Shaping a nanobody against a DUF302 protein

The surface this nanobody covered on its target, a DUF302 domain-containing protein from Nitratidesulfovibrio, was made of two helical stretches and a loop leading into the second. It offered a mixture of nonpolar and charged side chains.

Target sequence: MMEARSDEVVCVTCEGTVPEVWERLLGTLDGMNVPVFCTMDHAANAEKAGLRMPATRVVTFGNPAVGTLLMLEAPGIALDLPLRMLVREAEGVTVLSYERPEALAVRHGIDPAFAPVEKVSTFMAGLAESARTGR

Starting nanobody, 114 residues: QVQLQESGGGLVQAGGSLRLSCAASGSTSGILVMGWYRQAPGKQREFVAISFQTMLFDAGSVKGRFTISRDNAKNTVYLQMNSLEPEDTAVYYCNVKTVGARYWGQGTQVTVSA

Co-folded model of the target and the binder:
């Protein structure tokens, strides 16, 4: 299996099933008062088309003020905001993935040391760790 | 439409302090972000600190040593630079962002001697 590029995307193996990890992720976002903008259940959508696929869910979320700051720094980053996380089943395990905020910043010409990027990177890593385990 | 004037740079010994100021004039009602960037000779311009709403951000390289502050009534942003090191030597540029545009000051030289 081809590995995700570690300089662009973080992938972590999670404890539990996709629904269990998903509920932890949403619960953590809610407890932190982080707005959720959209959720997507790709497997459910595939079923509507008469097709099957492994459990695959995406949530989009973000702090509008921080998002606005990023877009004021580089307007084109709006194409890739709000931030999102993917929770999916891969060969019997649950994998959580997200794009590294530093890589996103570089793609849009933002210095990856721009502190709002670092703040978002720390936030995403913490959120992923919280969702990854049953704690 | 926005003009920026930096001040407060100069020559200082290592361990010393300086306070930079940047006053915005002209069409200032739309200003959202004010901040500081710096450029050392032969290097790319790098982020130092910004102020947006109640949020303040600074680069890891200056964390704990530099403090950004802002007076919205005067459309002025400040950078208090403490514990200066020779590697802080650079031209410091004020930057202001509105909804539709970015503005840069002319820059103020900061030189830190060993």
């Amino acid at each position: 299996m081809m590995e995700a590029r570690s300089d662009e995307v973080v992938c972590v193996t999670c404890e539990g099933t996709v629904p269990e990890v998903w509920e932890r992720l949403l619960g953590t976002l809610d407890g932190m008062n982080v707005p959720v903008f959209c959720t997507m259940d790709h497997a459910a959508n595939a079923e509507k088309a008469g097709l099957r696929m492994p459990a695959t869910r995406v949530v989009t979320f973000g702090n509008p003020a921080v998002g606005t700051l990023l877009m004021l720094e580089a307007p084109g980053i709006a194409l890739d905001l709000p931030l999102r996380m993917l929770v999916r089943e891969a060969e019997g395990v649950t994998v959580l993935s997200y794009e590294r905020p530093e890589a996103l910043a570089v793609r849009h010409g933002i210095d990856p040391a721009f502190a709002p990027v670092e703040k978002v990177s720390t936030f995403m890593a913490g959120l992923a760790e919280s969702a990854r385990t049953g704690r | 439409q926005v003009q920026l004037q930096e001040s407060g740079g100069g020559l200082v010994q290592a361990g010393g302090s300086l306070r930079l100021s940047c006053a915005a004039s002209g069409s200032t009602s739309g200003i959202l972000v004010m901040g500081w960037y710096r450029q050392a000779p032969g290097k790319q311009r790098e982020f130092v600190a910004i102020s947006f709403q109640t949020m303040l951000f600074d680069a890891g390289s200056v964390k704990g040593r530099f403090t950004i502050s802002r007076d919205n009534a005067k459309n002025t942003v400040y950078l208090q630079m403490n514990s200066l090191e020779p590697e802080d030597t650079a031209v410091y540029y004020c930057n202001v962002k509105t909804v539709g545009a970015r503005y840069w000051g002319q820059g103020t030289q900061v030189t830190v001697s060993a």

Nothing was measured in a lab, so every structure and every effect described here was a computed prediction. Residues are numbered sequentially along each chain, without an antibody numbering scheme. Each mutant made one replacement in the best design so far, the current lead, and was compared with it.

Mutant 1. K97I replaced a lysine in the binder's CDR3, whose contacts were unknown because the starting design had no reliable placement on the target. With K97I, the binder was predicted to grip the target better, and it became the current lead. Ile97 rested against the target's Leu72, suggesting that a branched hydrocarbon suited this nonpolar neighbour better than a long, charged side chain.

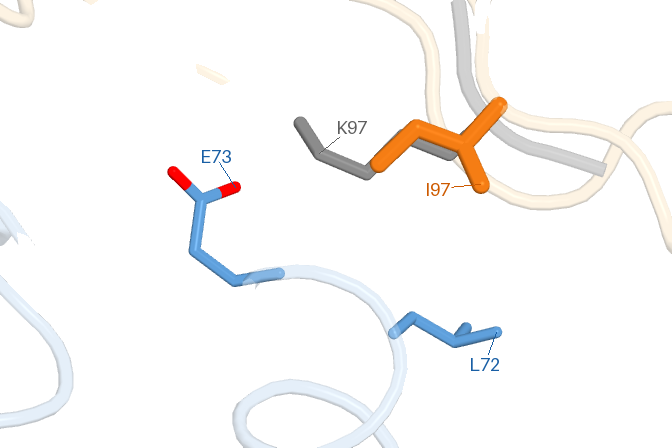
K97I beside the target's Leu72 and Glu73, with the old side chain in gray, the new one in orange and target residues in blue. Only one of the repeated predictions is pictured each time, with dashes for its possible hydrogen bonds; the text follows the consensus of the predictions, so the two can differ.

Mutant 2. D58F changed a CDR2 aspartate that only grazed the target's Ala115. Predicted binding dropped, and the replacement was set aside. The mutant could not be placed with confidence, and so faint an original contact explained little, though a large, rigid ring may have been awkward here.

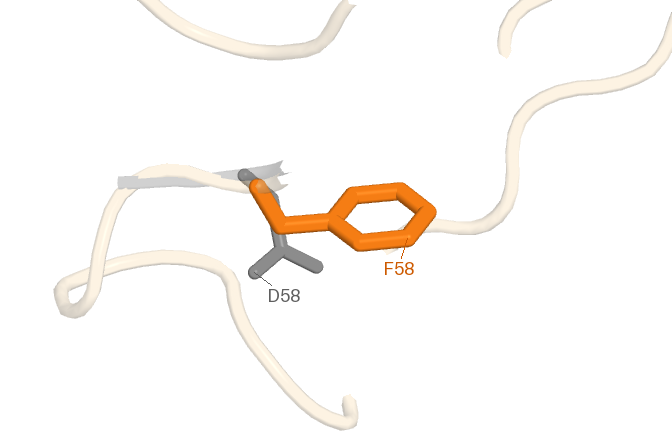
D58F, with no target residue near enough to be drawn.

Mutant 3. F52L exchanged a CDR2 phenylalanine that lay against the target's Thr68, Leu69 and Leu72. It seemed to diminish predicted affinity greatly, so Phe52 stayed. No dependable binding arrangement emerged. Leucine is also nonpolar, so the position probably needed the broad, flat face of an aromatic ring to cover this helix.

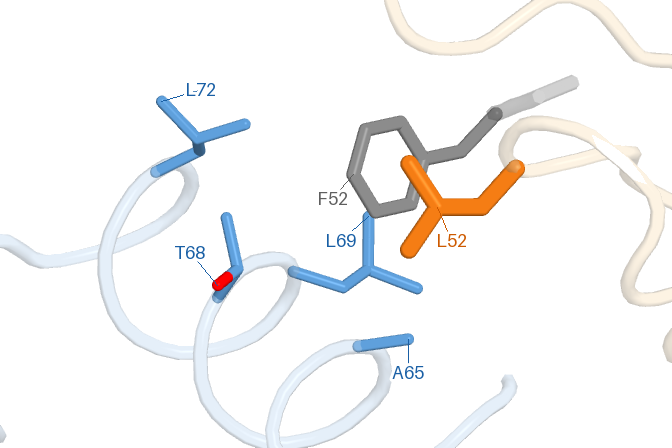
F52L with the target's Ala65, Thr68, Leu69 and Leu72.

Mutant 4. F57R altered another CDR2 phenylalanine, which bridged the target's two helices by touching Leu69, Ala115 and Pro116. The computed verdict was a probable impairment, and a large one, leaving the current lead unchanged. The binder's position became uncertain. Arginine likely brought a charge into a nonpolar patch that could not compensate for the water it had to shed.

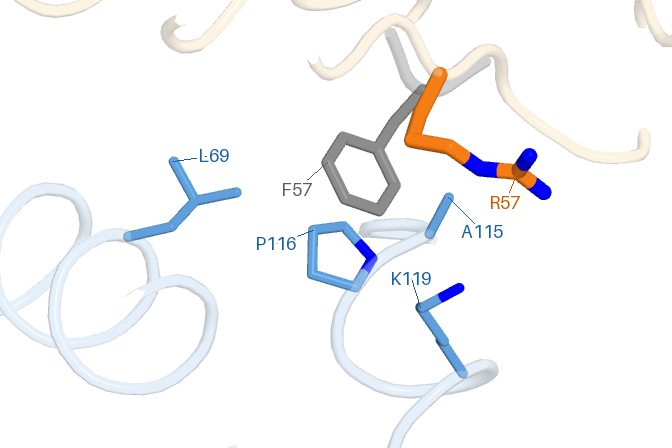
F57R laid onto the earlier design's pose, near the target's Leu69, Ala115, Pro116 and Lys119.

Mutant 5. I50E put glutamate in place of a CDR2 isoleucine that touched the target's Leu69 and Phe114. With it swapped in, the nanobody ended up a far weaker binder in the prediction, and Ile50 was kept. There was no trustworthy complex to inspect, but burying a carboxylate against leucine and phenylalanine would be expected to be costly.

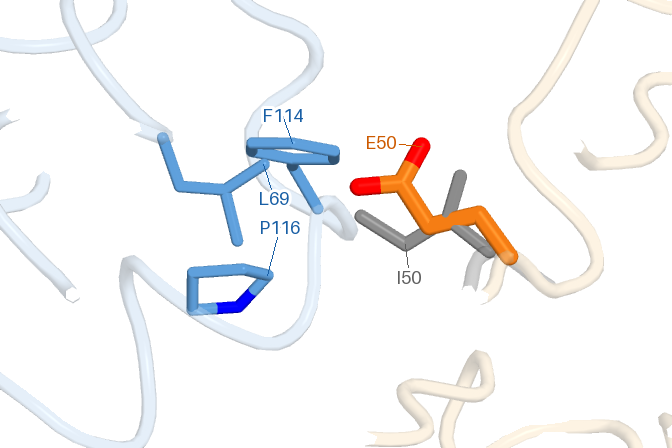
I50E overlaid on the earlier design's pose, with the target's Leu69, Phe114 and Pro116.

Mutant 6. The change was L32F, at a CDR1 leucine that leaned on the target's Leu72. The modelled hold on the target became much looser, and the mutant was dropped. Its contacts could not be read reliably. With the binder's Phe52 and Ile97 also gathered around Leu72, there may have been no room for another ring.

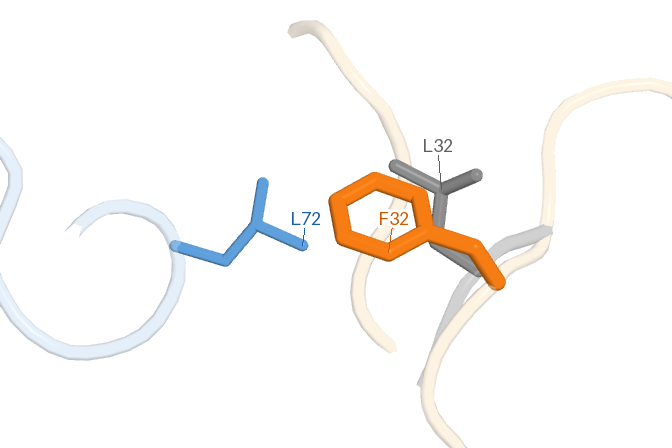
L32F placed on the earlier design's pose, beside the target's Leu72.

Mutant 7. Q53G removed the side chain of a CDR2 glutamine that had no consistent contact with the target. With Q53G, the binder was predicted to grip far worse, so Gln53 remained. The mutant had no clear placement, which the contacts did not explain. Glycine makes a backbone more flexible and may have unsettled the loop carrying the binder's Phe52 and Phe57.

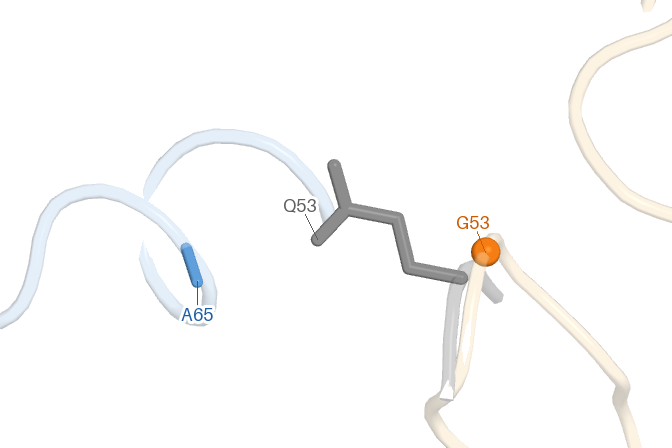
Q53G near the target's Ala65.

Mutant 8. F52Y added a hydroxyl to the binder ring that covered the target's Thr68, Leu69 and Leu72. Predicted binding rose, and this mutant became the current lead. Tyr52 kept both leucines but no longer touched Thr68, while the binder's Met55 gained a contact with Leu69. Unlike leucine, tyrosine preserved the aromatic face, and it may have nudged the loop into a better fit.

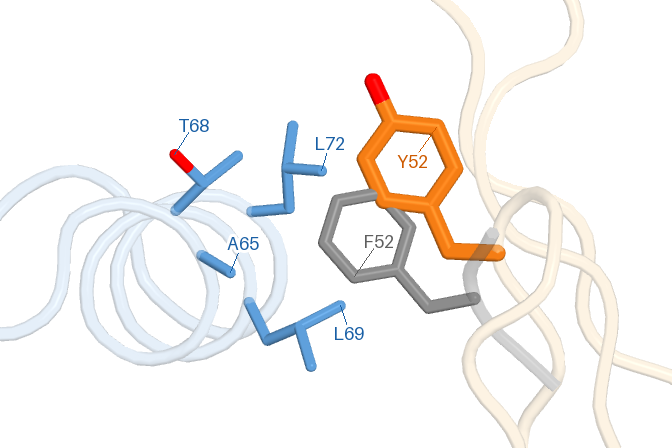
F52Y with the target's Ala65, Thr68, Leu69 and Leu72.

Mutant 9. M55A shortened the CDR2 methionine that now lay across the target's Ala65 and Leu69. The replacement appeared to diminish computed affinity and was not kept. Ala55 made no lasting contact, and the binder's Phe57 also lost touch with the target's Pro116. Methionine's length probably let it both reach the helix and support the nearby ring.

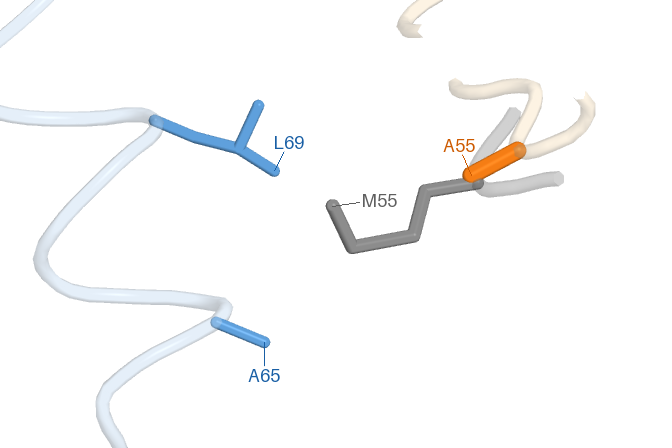
M55A beside the target's Ala65 and Leu69.

Mutant 10. F57W enlarged the binder ring that touched the target's Leu69, Ala115 and Pro116. The computed verdict was a probable improvement, and Trp57 joined the current lead. It kept those partners and also reached the target's Val66 and Lys119, although the binder's Met55 lost contact with Ala65. The wider indole ring likely spanned the two helices more fully.

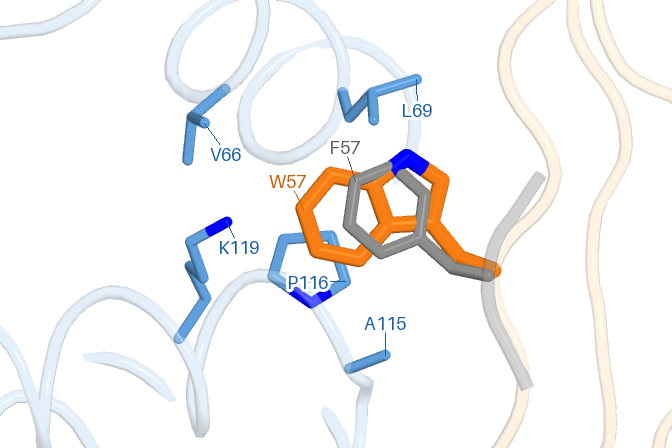
F57W among the target's Val66, Leu69, Ala115, Pro116 and Lys119.

Mutant 11. W57Y traded that tryptophan, with its contacts to the target's Val66, Leu69, Ala115, Pro116 and Lys119, for tyrosine. The swap left a weaker predicted binder, so Trp57 stayed. Tyr57 retained every partner except Val66, suggesting that a single ring fitted here but covered less of the patch.

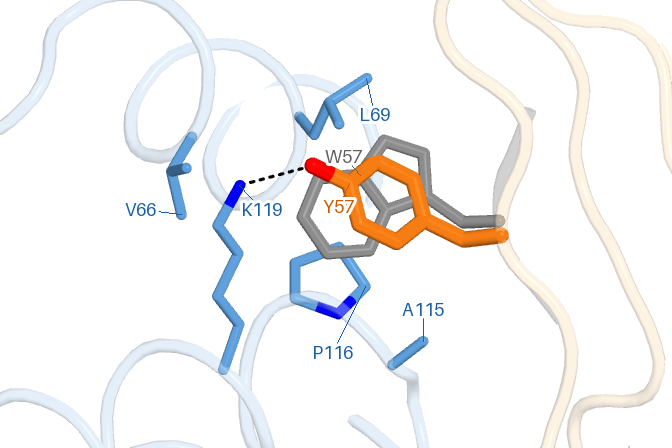
W57Y among the target's Val66, Leu69, Ala115, Pro116 and Lys119.

Mutant 12. The change was I97L, at the CDR3 isoleucine resting on the target's Leu72. The modelled hold became far looser, and Ile97 was retained. No convincing complex formed. The two side chains are isomers, so nonpolar character alone was apparently insufficient, and isoleucine's branching close to the backbone may have supplied the necessary shape.

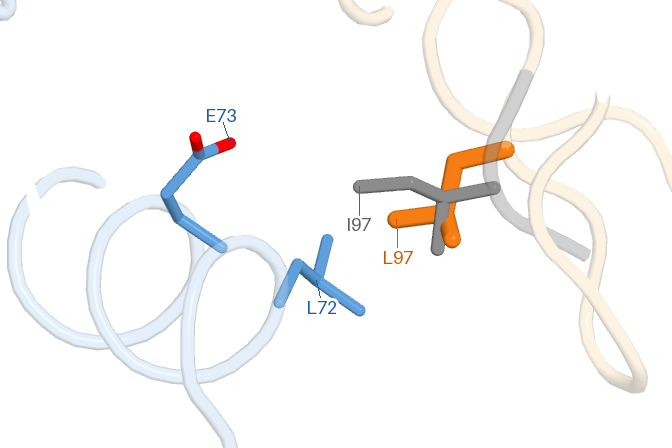
I97L beside the target's Leu72 and Glu73.

Mutant 13. L32R put arginine in place of the CDR1 leucine touching the target's Leu72. With L32R, the binder was expected to grip the target far worse, and the current lead stood. The mutant's placement was unreliable. As with phenylalanine, extra size may have crowded this spot, here with the added cost of a charge beside a nonpolar partner.

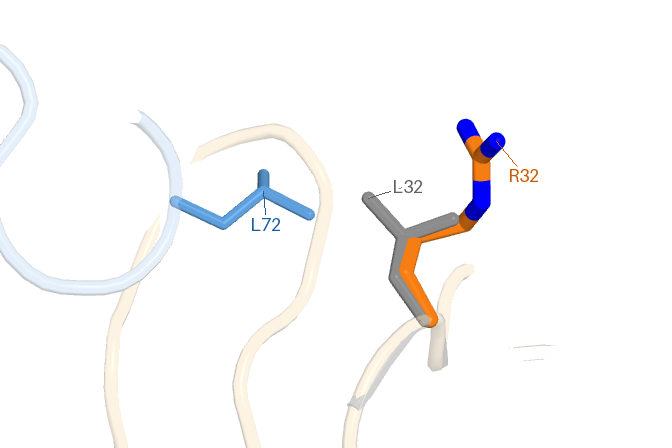
L32R laid onto the earlier design's pose, next to the target's Leu72.

Mutant 14. R102A trimmed a CDR3 arginine that formed a salt bridge with the target's Glu73 and a hydrogen bond to its backbone. Predicted binding dropped steeply, so Arg102 was kept. The binder no longer settled into a clear position. Alanine's methyl group can make neither interaction, and their loss probably removed a polar anchor.

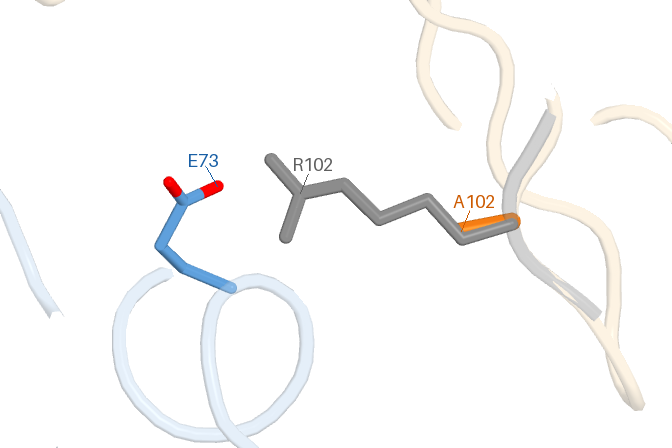
R102A overlaid on the earlier design's pose, with the target's Glu73.

Mutant 15. I50D introduced aspartate at the binder's Ile50, which in the current lead sat against the target's Phe114. It seemed to diminish predicted affinity severely and was discarded. As with glutamate, no credible arrangement emerged. Acids of both lengths had now fared badly, pointing to charge and lost nonpolar contact as the likely problems.

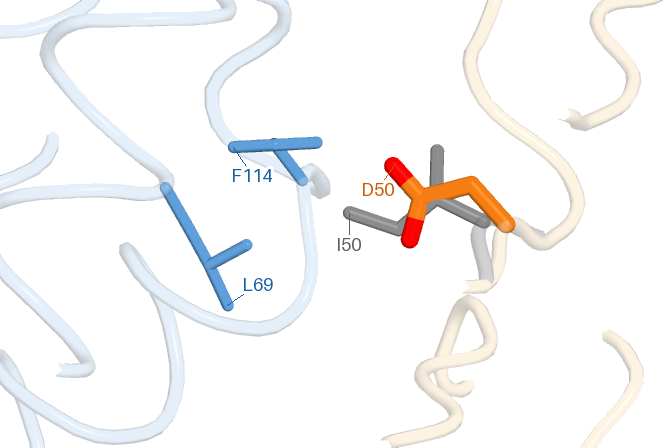
I50D placed on the earlier design's pose, near the target's Leu69 and Phe114.

Mutant 16. D58L changed the CDR2 aspartate that just brushed the target's Ala115. The computed verdict was a probable improvement, making this mutant the current lead. Leu58 also only brushed Ala115, so contacts did not account for the gain. Phenylalanine had removed the same charge in an earlier lead and fared worse, so leucine's smaller size may have suited the binder's local structure.

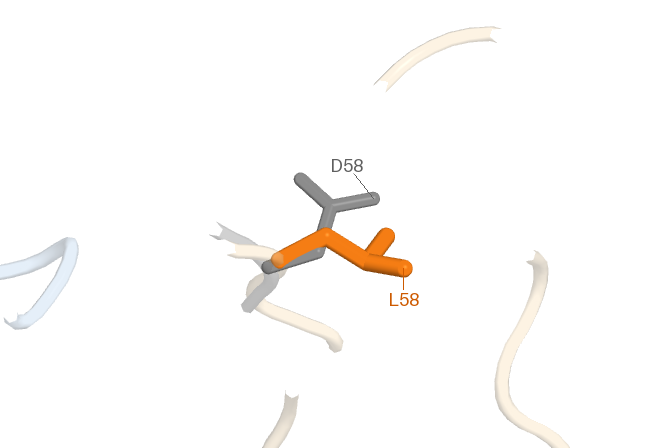
D58L, with no target residue close enough to appear.

Mutant 17. T54D placed aspartate at a CDR2 threonine that had no persistent target contact. After the swap, the nanobody was predicted to bind much like the current lead, which kept Thr54. Asp54 found no regular partner either, so the charge was probably tolerated because it remained in water.

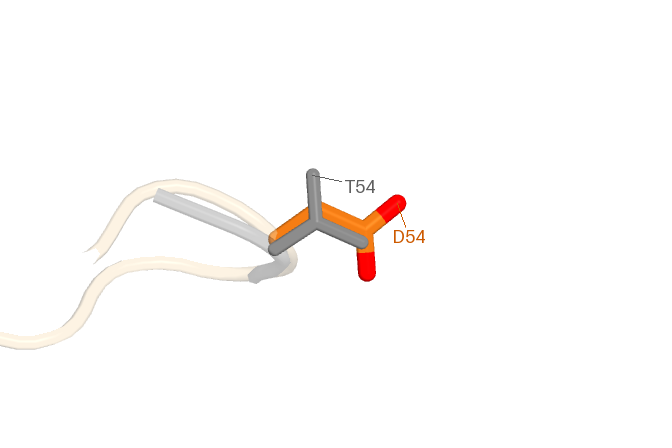
T54D, with no target residue within drawing range.

Mutant 18. The change was A59K, at a CDR2 alanine that skimmed the target's Ala113. The modelled hold was neither clearly tighter nor looser, and Ala59 stayed. Lys59 made the same glancing contact, suggesting a position on the rim with room for a long side chain but little to gain from it.

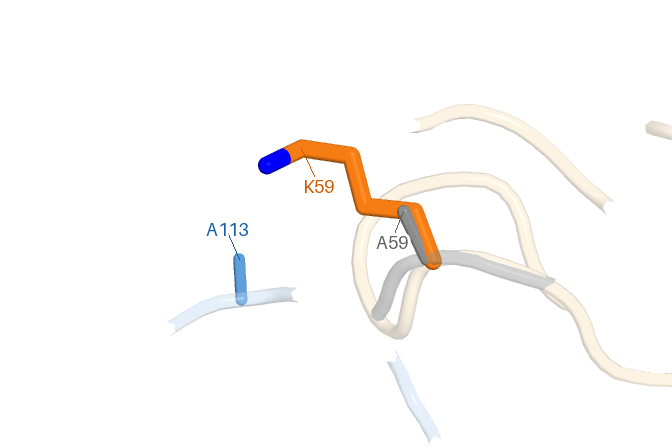
A59K near the target's Ala113.

The best design overall was mutant 16, carrying K97I, F52Y, F57W and D58L. Its predicted binding was far better than that of the starting design, although confidence in the modelled interface was only moderate.

Final sequence: QVQLQESGGGLVQAGGSLRLSCAASGSTSGILVMGWYRQAPGKQREFVAISYQTMLWLAGSVKGRFTISRDNAKNTVYLQMNSLEPEDTAVYYCNVITVGARYWGQGTQVTVSA

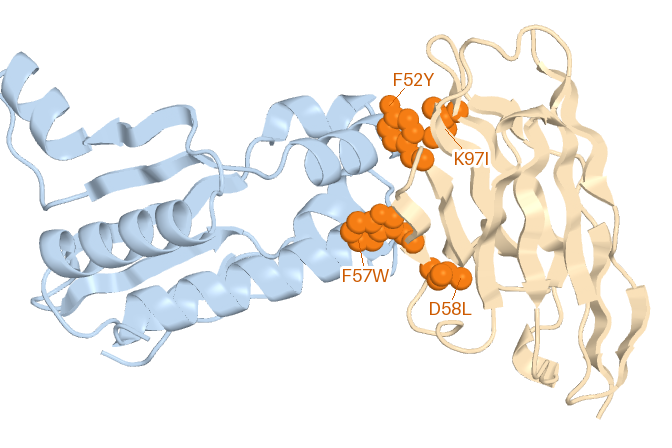
The whole final complex, with the target in pale blue, the binder in pale orange and the side chains that differ from the start as orange spheres.

What this target wanted, according to the predictions, was closely fitted nonpolar cover for its Leu69, Leu72 and Phe114. Around the target's Leu72, they favored leucine at binder position 32, isoleucine at 97 and an aromatic ring at 52, preferably tyrosine. Around its Leu69 and Phe114, they favored the binder's Ile50, the long side chain of Met55, and Trp57, whose large ring reached across to the second helix.

The predictions also favored keeping the binder's Arg102 paired with the target's Glu73. Three binder residues contributed in the final model but were never varied: Val33 touched the target's Leu72, framework Tyr37 hydrogen-bonded to its Glu73, and framework Phe47 lay against its Asp111, Phe114 and Ala115, with a backbone hydrogen bond to Asp111. Away from the main contacts, the binder did best with Gln53 and Leu58, while positions 54 and 59 each accepted a charge without benefit.

The replacements to avoid, by the same predictions, were charged residues at binder positions 32, 50 and 57, phenylalanine at 32 or 58, smaller side chains at 52, 55, 57 or 102, glycine at 53, and even the modest change of shape from isoleucine to leucine at 97.